# Side-chain edits in a nanobody directed at a Streptomyces anti-sigma factor antagonist

The site on this Streptomyces anti-sigma factor antagonist posed a problem of mixed chemistry. Its largely helical surface combined leucines and valines with arginines, uncharged polar side chains and short loops. A binder had to cover nonpolar surface while accommodating polar groups that are costly to strip of water. All structures and outcomes here came from computation, and no affinity was measured.

Target sequence, possibly one domain of the protein: MDVTAGRGRCGVGVEAGEVTWVRVRGEMDPVGARTLRRALLEALERPGTREVAVDLRELVFCDSAGLNALLVARLVAVAGGRVLRLVAPGRQVTRLLEITGADCVFTVGDR

Starting nanobody (VHH) sequence: QVQLVESGGGSVQPGGSLRLSCVVSGYTLSRSTIGWFRQVPGKGLEWVSGIYSPVGFTYYADSVKGRFTISQDNAKNTVYLQMNSLKPEDTAMYYCAAQPVRRGSPNSTPYWGKGTQVTVSS

Numbering was sequential along each chain, without an antibody scheme. Every edit was made in the nanobody, and each step was compared with the baseline, the best design up to that point.

In the starting model, the nanobody's framework residues Phe37, Trp47 and Trp112 covered the target helix bearing Val72, Leu75, Val76 and Ala79. Of its binding loops, CDR2 lay near target Ser64 and Thr100, and CDR3 near target Arg74 and Val105.

## Step 1. Tyr52→Arg and Arg102→Lys

With Tyr52→Arg in CDR2 and Arg102→Lys in CDR3, predicted binding was sharply reduced. Tyr52 had rested against target Leu71, Thr100 and Ala102 and hydrogen-bonded to the backbone from Thr100 to Ala102, whereas binder Arg102 had only grazed target Cys104. The variant could not be placed reliably. Putting a charge in the ring's partly nonpolar surroundings was the likelier cause, although the edits were not separated.

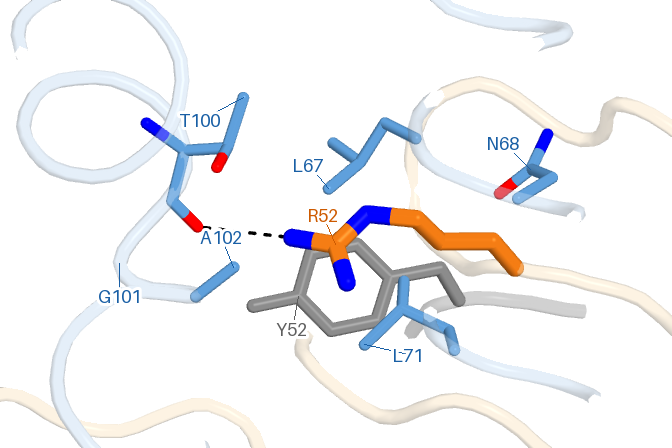
Tyr52→Arg is shown near target Leu71, Thr100 and Ala102, with the old side chain in gray, the new one in orange and target residues in blue. These views use one predicted model apiece and draw its polar contacts as dashes; only those that persist from model to model count as bonds in the text.

## Step 2. Gln99→Ile and Pro110→Trp

The CDR3 edits Gln99→Ile and Pro110→Trp caused the modelled interface to deteriorate. Ile99 lay against target Arg74 and Val78 but could not keep the glutamine's hydrogen bond to Arg74. Trp110 extended the proline's contact with target Val78 to Leu75 and Ala79. The added nonpolar contact evidently did not compensate for the lost bond or for accommodating a bulky ring.

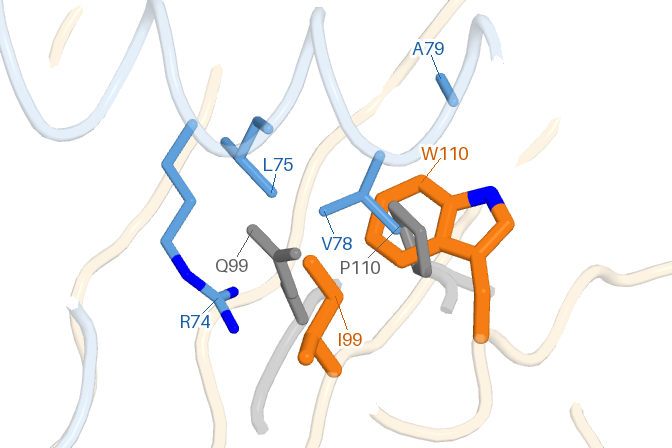
Gln99→Ile and Pro110→Trp are shown with target Arg74, Leu75, Val78 and Ala79.

## Step 3. Gln99→Glu and Asn107→Val

Gln99→Glu and Asn107→Val, both in CDR3, left predicted binding essentially unchanged. Glu99 turned the hydrogen bond with target Arg74 into a salt bridge, while Val107 lost the asparagine's faint contact with target Val78 and Thr107. The ion pair may have gained little because both charges were already well served by water.

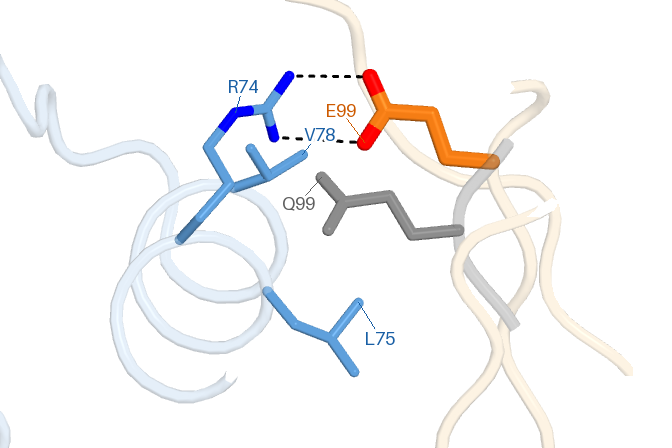
Gln99→Glu is shown with target Arg74, Leu75 and Val78.

## Step 4. Tyr52→Phe and Phe57→Ile

Predicted affinity fell when Tyr52→Phe and Phe57→Ile were combined in CDR2. Lacking the hydroxyl, Phe52 touched target Leu67, Leu71 and Thr100 but made none of the tyrosine's backbone hydrogen bonds. Ile57 scarcely reached target Ser64, where the ring had rested. The nanobody also shifted, separating its Val55 from target Thr100. Either edit could have contributed.

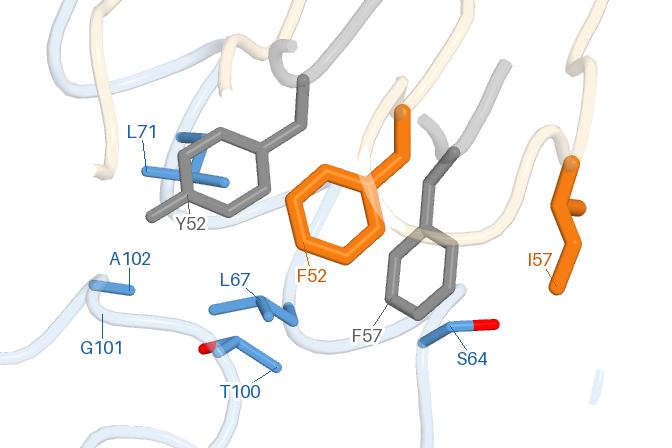
Tyr52→Phe and Phe57→Ile are shown with target Ser64, Leu67, Leu71 and Thr100.

## Step 5. Tyr52→Leu and Pro110→Leu

The modelled interface deteriorated with Tyr52→Leu in CDR2 and Pro110→Leu in CDR3. Leu52 made nonpolar contact with target Leu71, Ala102 and Val105 but could not hydrogen-bond to the backbone. Leu110 kept target Val78 and added Ala79. Hydrophobicity alone seemed an incomplete substitute for tyrosine, though replacing the rigid proline may also have carried a cost.

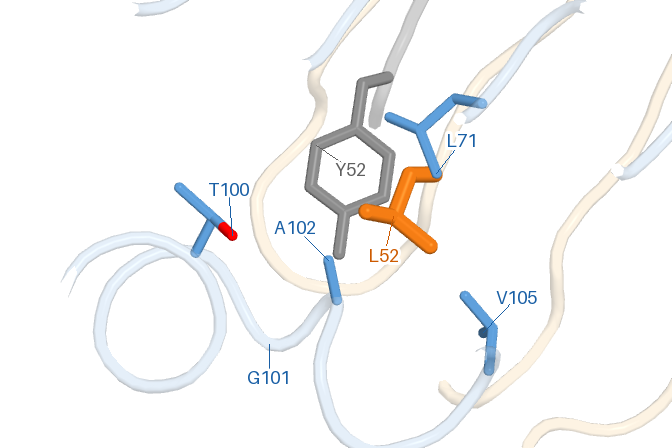
Tyr52→Leu is shown with target Leu71, Thr100, Ala102 and Val105.

## Step 6. Ser105→Arg and Ser108→Ala

After Ser105→Arg and Ser108→Ala in CDR3, predicted affinity stayed about level. The serines had been marginal, Ser105 near target Arg74 and Cys104, and Ser108 near target Arg74 and Val78. Arg105 merely brushed Cys104, as Ala108 did Arg74, suggesting that neither side-chain position bore much of the interface.

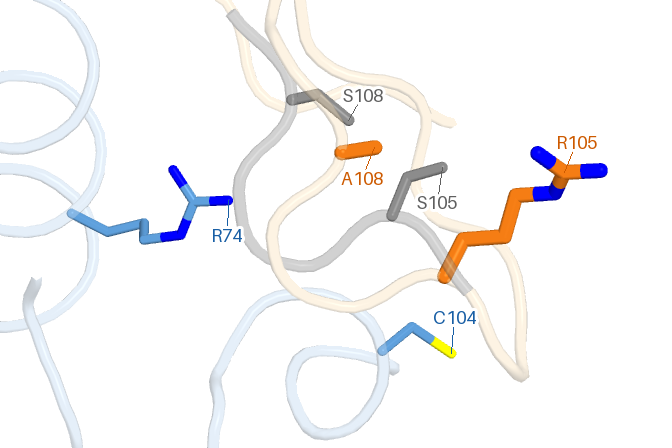
Ser105→Arg and Ser108→Ala are shown with target Arg74 and Cys104.

## Step 7. Val101→Phe and Pro106→Phe

Introducing Val101→Phe and Pro106→Phe into CDR3 reduced predicted binding. Binder Phe101 retained the valine's contact with target Val105 and added Cys104. Binder Pro106 had leaned on target Phe106 and hydrogen-bonded through its backbone to target Arg74; its replacement only skimmed target Arg74 and Thr107. The large rings may have fitted this loop poorly, but their effects could not be distinguished.

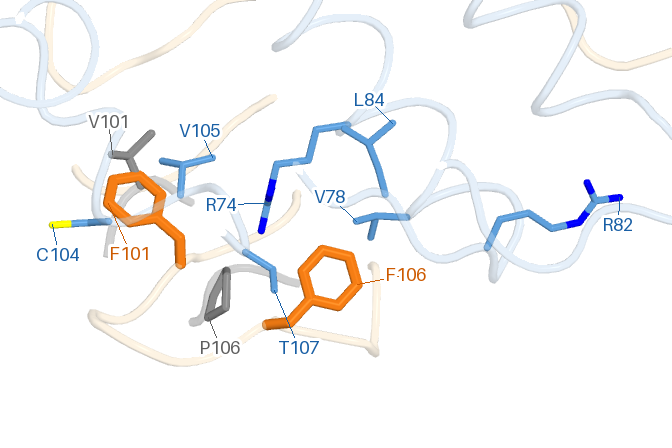
Val101→Phe and Pro106→Phe are shown with target Arg74, Cys104, Val105 and Thr107.

## Step 8. Phe57→Gln

Phe57→Gln alone, in CDR2, made predicted affinity fall. The phenyl ring had lain against target Ser64, whereas the glutamine made only glancing contact with Ser64 and Asn68 and formed no hydrogen bond. Together with the isoleucine in step 4, this suggested that a flat ring covered this surface better, despite its polar character.

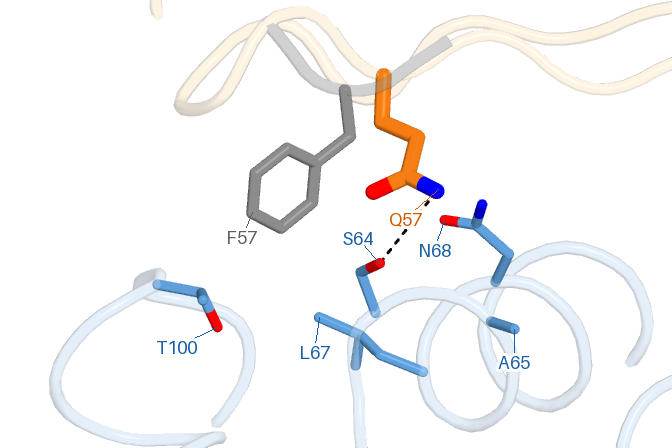
Phe57→Gln is shown with target Ser64, Ala65, Leu67 and Asn68.

## Step 9. Tyr52→Pro

The CDR2 edit Tyr52→Pro produced a large fall in predicted affinity. No dependable arrangement of the complex emerged. Proline offered neither the tyrosine's reach toward target Leu71 nor its hydroxyl for the target backbone, and it may have distorted CDR2. As a lone edit, it established that the model was sensitive to this position.

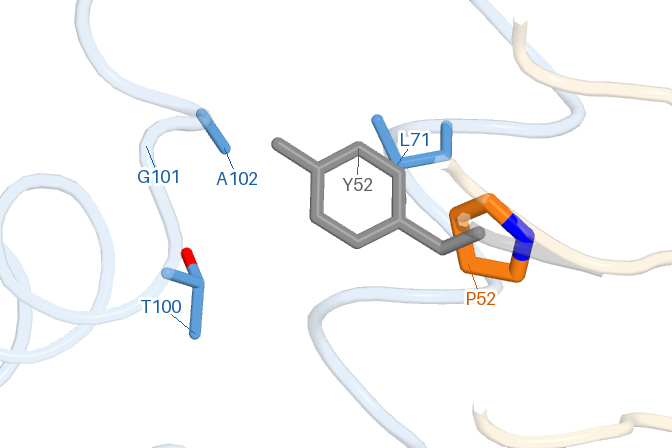
Tyr52→Pro is shown with the variant laid onto the earlier design's pose, near target Leu71, Thr100, Gly101 and Ala102.

## Step 10. Tyr52→Trp and Pro106→Asp

Predicted binding was about the same with Tyr52→Trp in CDR2 and Pro106→Asp in CDR3. Trp52 still met target Leu71 and Thr100, without the backbone hydrogen bonds, and Asp106 gave up the proline's contacts, only grazing target Cys104. The nanobody shifted, losing contacts at its Val55, Phe57 and Gln99. However, its Thr33 gained a hydrogen bond to target Asn68 and contact with Leu71, and its Phe37 reached target Val72. These gains may have offset the losses.

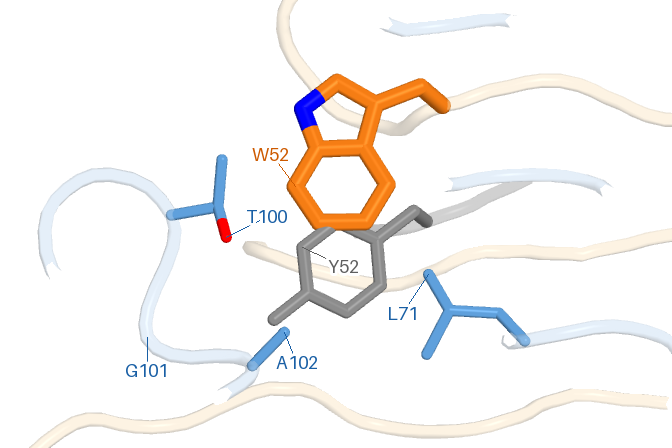
Tyr52→Trp is shown with target Leu71, Thr100, Gly101 and Ala102.

## Step 11. Tyr52→Thr and Arg102→Met

Pairing Tyr52→Thr in CDR2 with Arg102→Met in CDR3 made the modelled interface deteriorate severely. The variant's placement was too uncertain to assign contacts. Threonine kept a hydroxyl but was probably too short to span target Leu71 and the backbone around Thr100. Binder Arg102 had been peripheral, although a contribution from methionine could not be excluded.

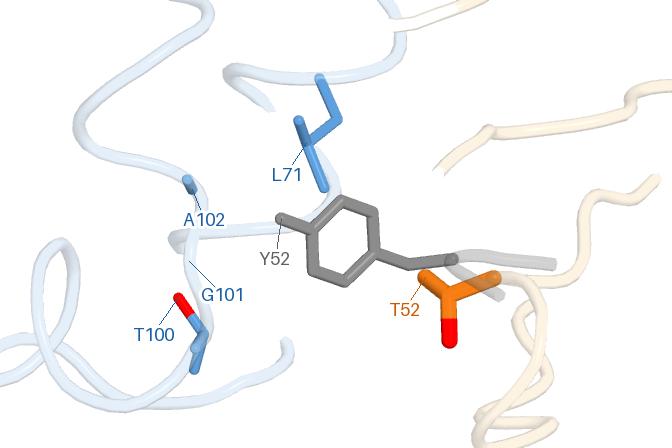
Tyr52→Thr is shown with the variant laid onto the earlier design's pose, near target Leu71, Thr100, Gly101 and Ala102.

## Step 12. Pro100→Glu and Arg102→His

With Pro100→Glu and Arg102→His in CDR3, predicted binding was improved, and the variant became the baseline. Pro100 had only brushed target Val105, and Glu100 had no lasting partner. His102, like the arginine, hardly touched target Cys104. Elsewhere, binder Phe37 gained contact with target Val72, while binder Gln99 lost its hydrogen bond to target Arg74. These contacts did not explain the gain; altered loop shape or reduced positive charge near an arginine-rich target were possibilities.

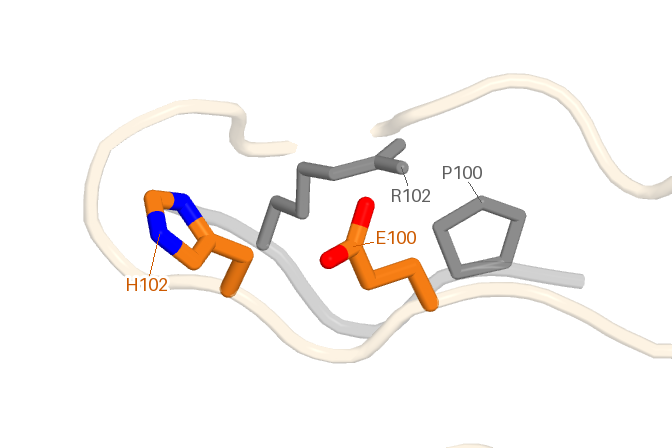
Pro100→Glu and Arg102→His are shown, with no target residue close enough to be drawn.

## Step 13. Thr33→Tyr

Predicted affinity rose with Thr33→Tyr in CDR1, and the edit was carried forward. In the baseline, threonine had touched target Leu71 and Leu75. Tyrosine kept both, extended to Val72 and Asn68, and hydrogen-bonded to Asn68. Binder Gln99 also recovered its bond to target Arg74. This isolated edit suggested a good match between a ring with a polar tip and a nonpolar helix face bordered by an amide.

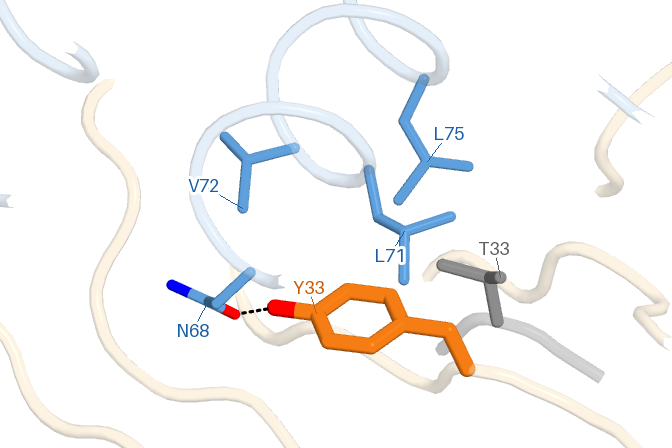
Thr33→Tyr is shown with target Asn68, Leu71, Val72 and Leu75.

## Step 14. Tyr33→Arg

Tyr33→Arg, at the same CDR1 position, greatly reduced predicted binding. The tyrosine's contacts with target Asn68, Leu71, Val72 and Leu75 gave way to a complex that could not be modelled with confidence. Arginine could in principle donate a hydrogen bond to Asn68, but its charge was probably ill suited to burial among leucines and valine.

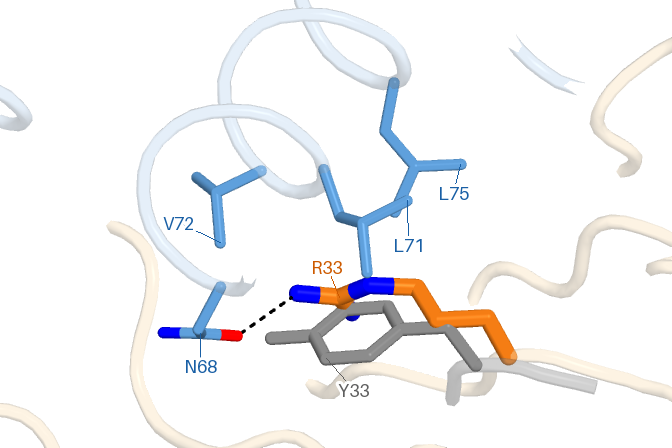
Tyr33→Arg is shown with target Asn68, Leu71, Val72 and Leu75.

## Step 15. Val101→Leu and His102→Gly

The modelled interface improved with Val101→Leu and His102→Gly in CDR3, and both entered the baseline. The old residues had only skirted the target around Gly101 and Cys104. Binder Leu101 now settled against target Gly101 and Ala102, and binder Gly102 formed a main-chain hydrogen bond with target Gly101. Glycine's small size and flexibility may have allowed a closer approach, though neither edit was tested alone.

Elsewhere, binder Arg31 gained a hydrogen bond to the backbone of target Ile99. Binder Tyr52 left target Thr100 and bonded to the backbone of Ser64 and Asn68, while binder Phe57 lost contact with Ser64.

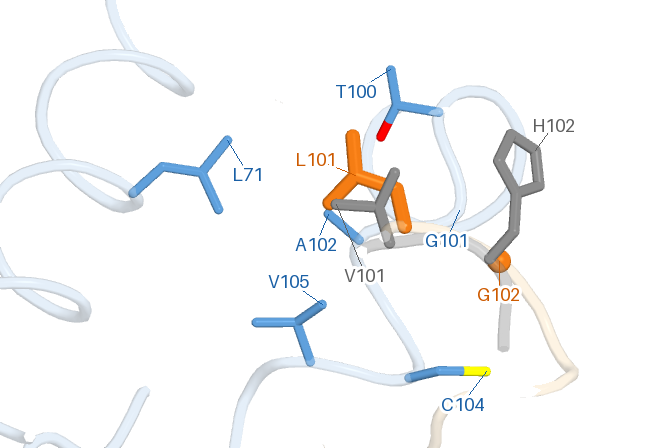
Val101→Leu and His102→Gly are shown with target Gly101, Ala102, Cys104 and Val105.

## Step 16. Tyr59→Arg and Arg103→Ser

Tyr59→Arg in CDR2 and Arg103→Ser in CDR3 had no clear effect on predicted affinity, and the baseline was retained. Arg59 stayed against target Ala65 and Asn68 but lacked the tyrosine's hydrogen bonds to Ser64 and the Ala65 backbone. Binder position 103 remained marginal, near target Cys104. Binder Asp62 lost a salt bridge to target Arg38, perhaps balanced by gains at binder Leu45, Leu101 and Trp112.

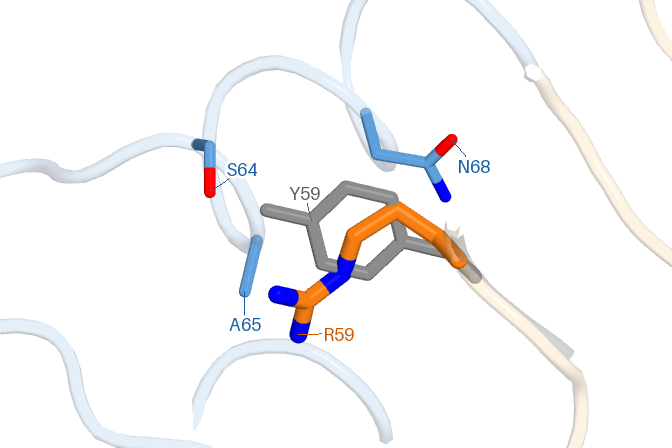
Tyr59→Arg is shown with target Ser64, Ala65 and Asn68.

## The resulting design and the target's preferences

The best design was that of step 15, which differed from the start by Thr33→Tyr, Pro100→Glu, Val101→Leu and Arg102→Gly. Its interface was modelled confidently, and predicted binding was greatly improved over the start.

Its sequence: QVQLVESGGGSVQPGGSLRLSCVVSGYTLSRSYIGWFRQVPGKGLEWVSGIYSPVGFTYYADSVKGRFTISQDNAKNTVYLQMNSLKPEDTAMYYCAAQELGRGSPNSTPYWGKGTQVTVSS

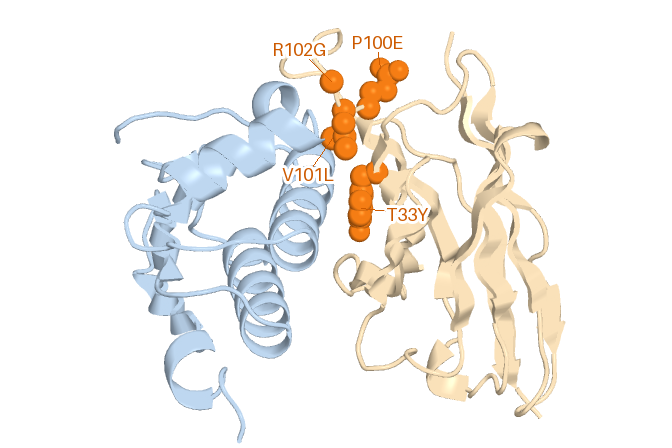
The whole final complex is shown with the target in pale blue, the binder in pale orange and side chains that differ from the start as orange spheres.

The predictions favored nonpolar cover for the target helix from Leu71 to Ala79, supplied by binder Tyr33, Phe37, Trp47, Ala97, Pro110 and Trp112. At binder positions 33 and 52 they favored tyrosine, which could both touch target Leu71 and hydrogen-bond to a side chain or backbone nearby. Tryptophan at 52 was tolerated in a shifted, doubly edited variant, and phenylalanine was preferred at 57 while it contacted target Ser64.

In CDR3, the models favored leucine and glycine together at 101 and 102, close against the target backbone around Gly101. The final model also had main-chain hydrogen bonds from binder Asn107 to target Cys104 and from binder Ser108 to target Arg74. Binder Asp62, which was never edited, paired with target Arg34 and Arg38.

The predictions most strongly disfavored arginine at binder position 33 and variants with arginine, proline or threonine at 52. Variants with added bulk at binder positions 106 or 110 also fared worse, and one with a salt bridge to target Arg74 brought no gain. Overall, the predictions favored aromatic rings on the helix, with hydrogen-bonding groups placed to meet its polar border.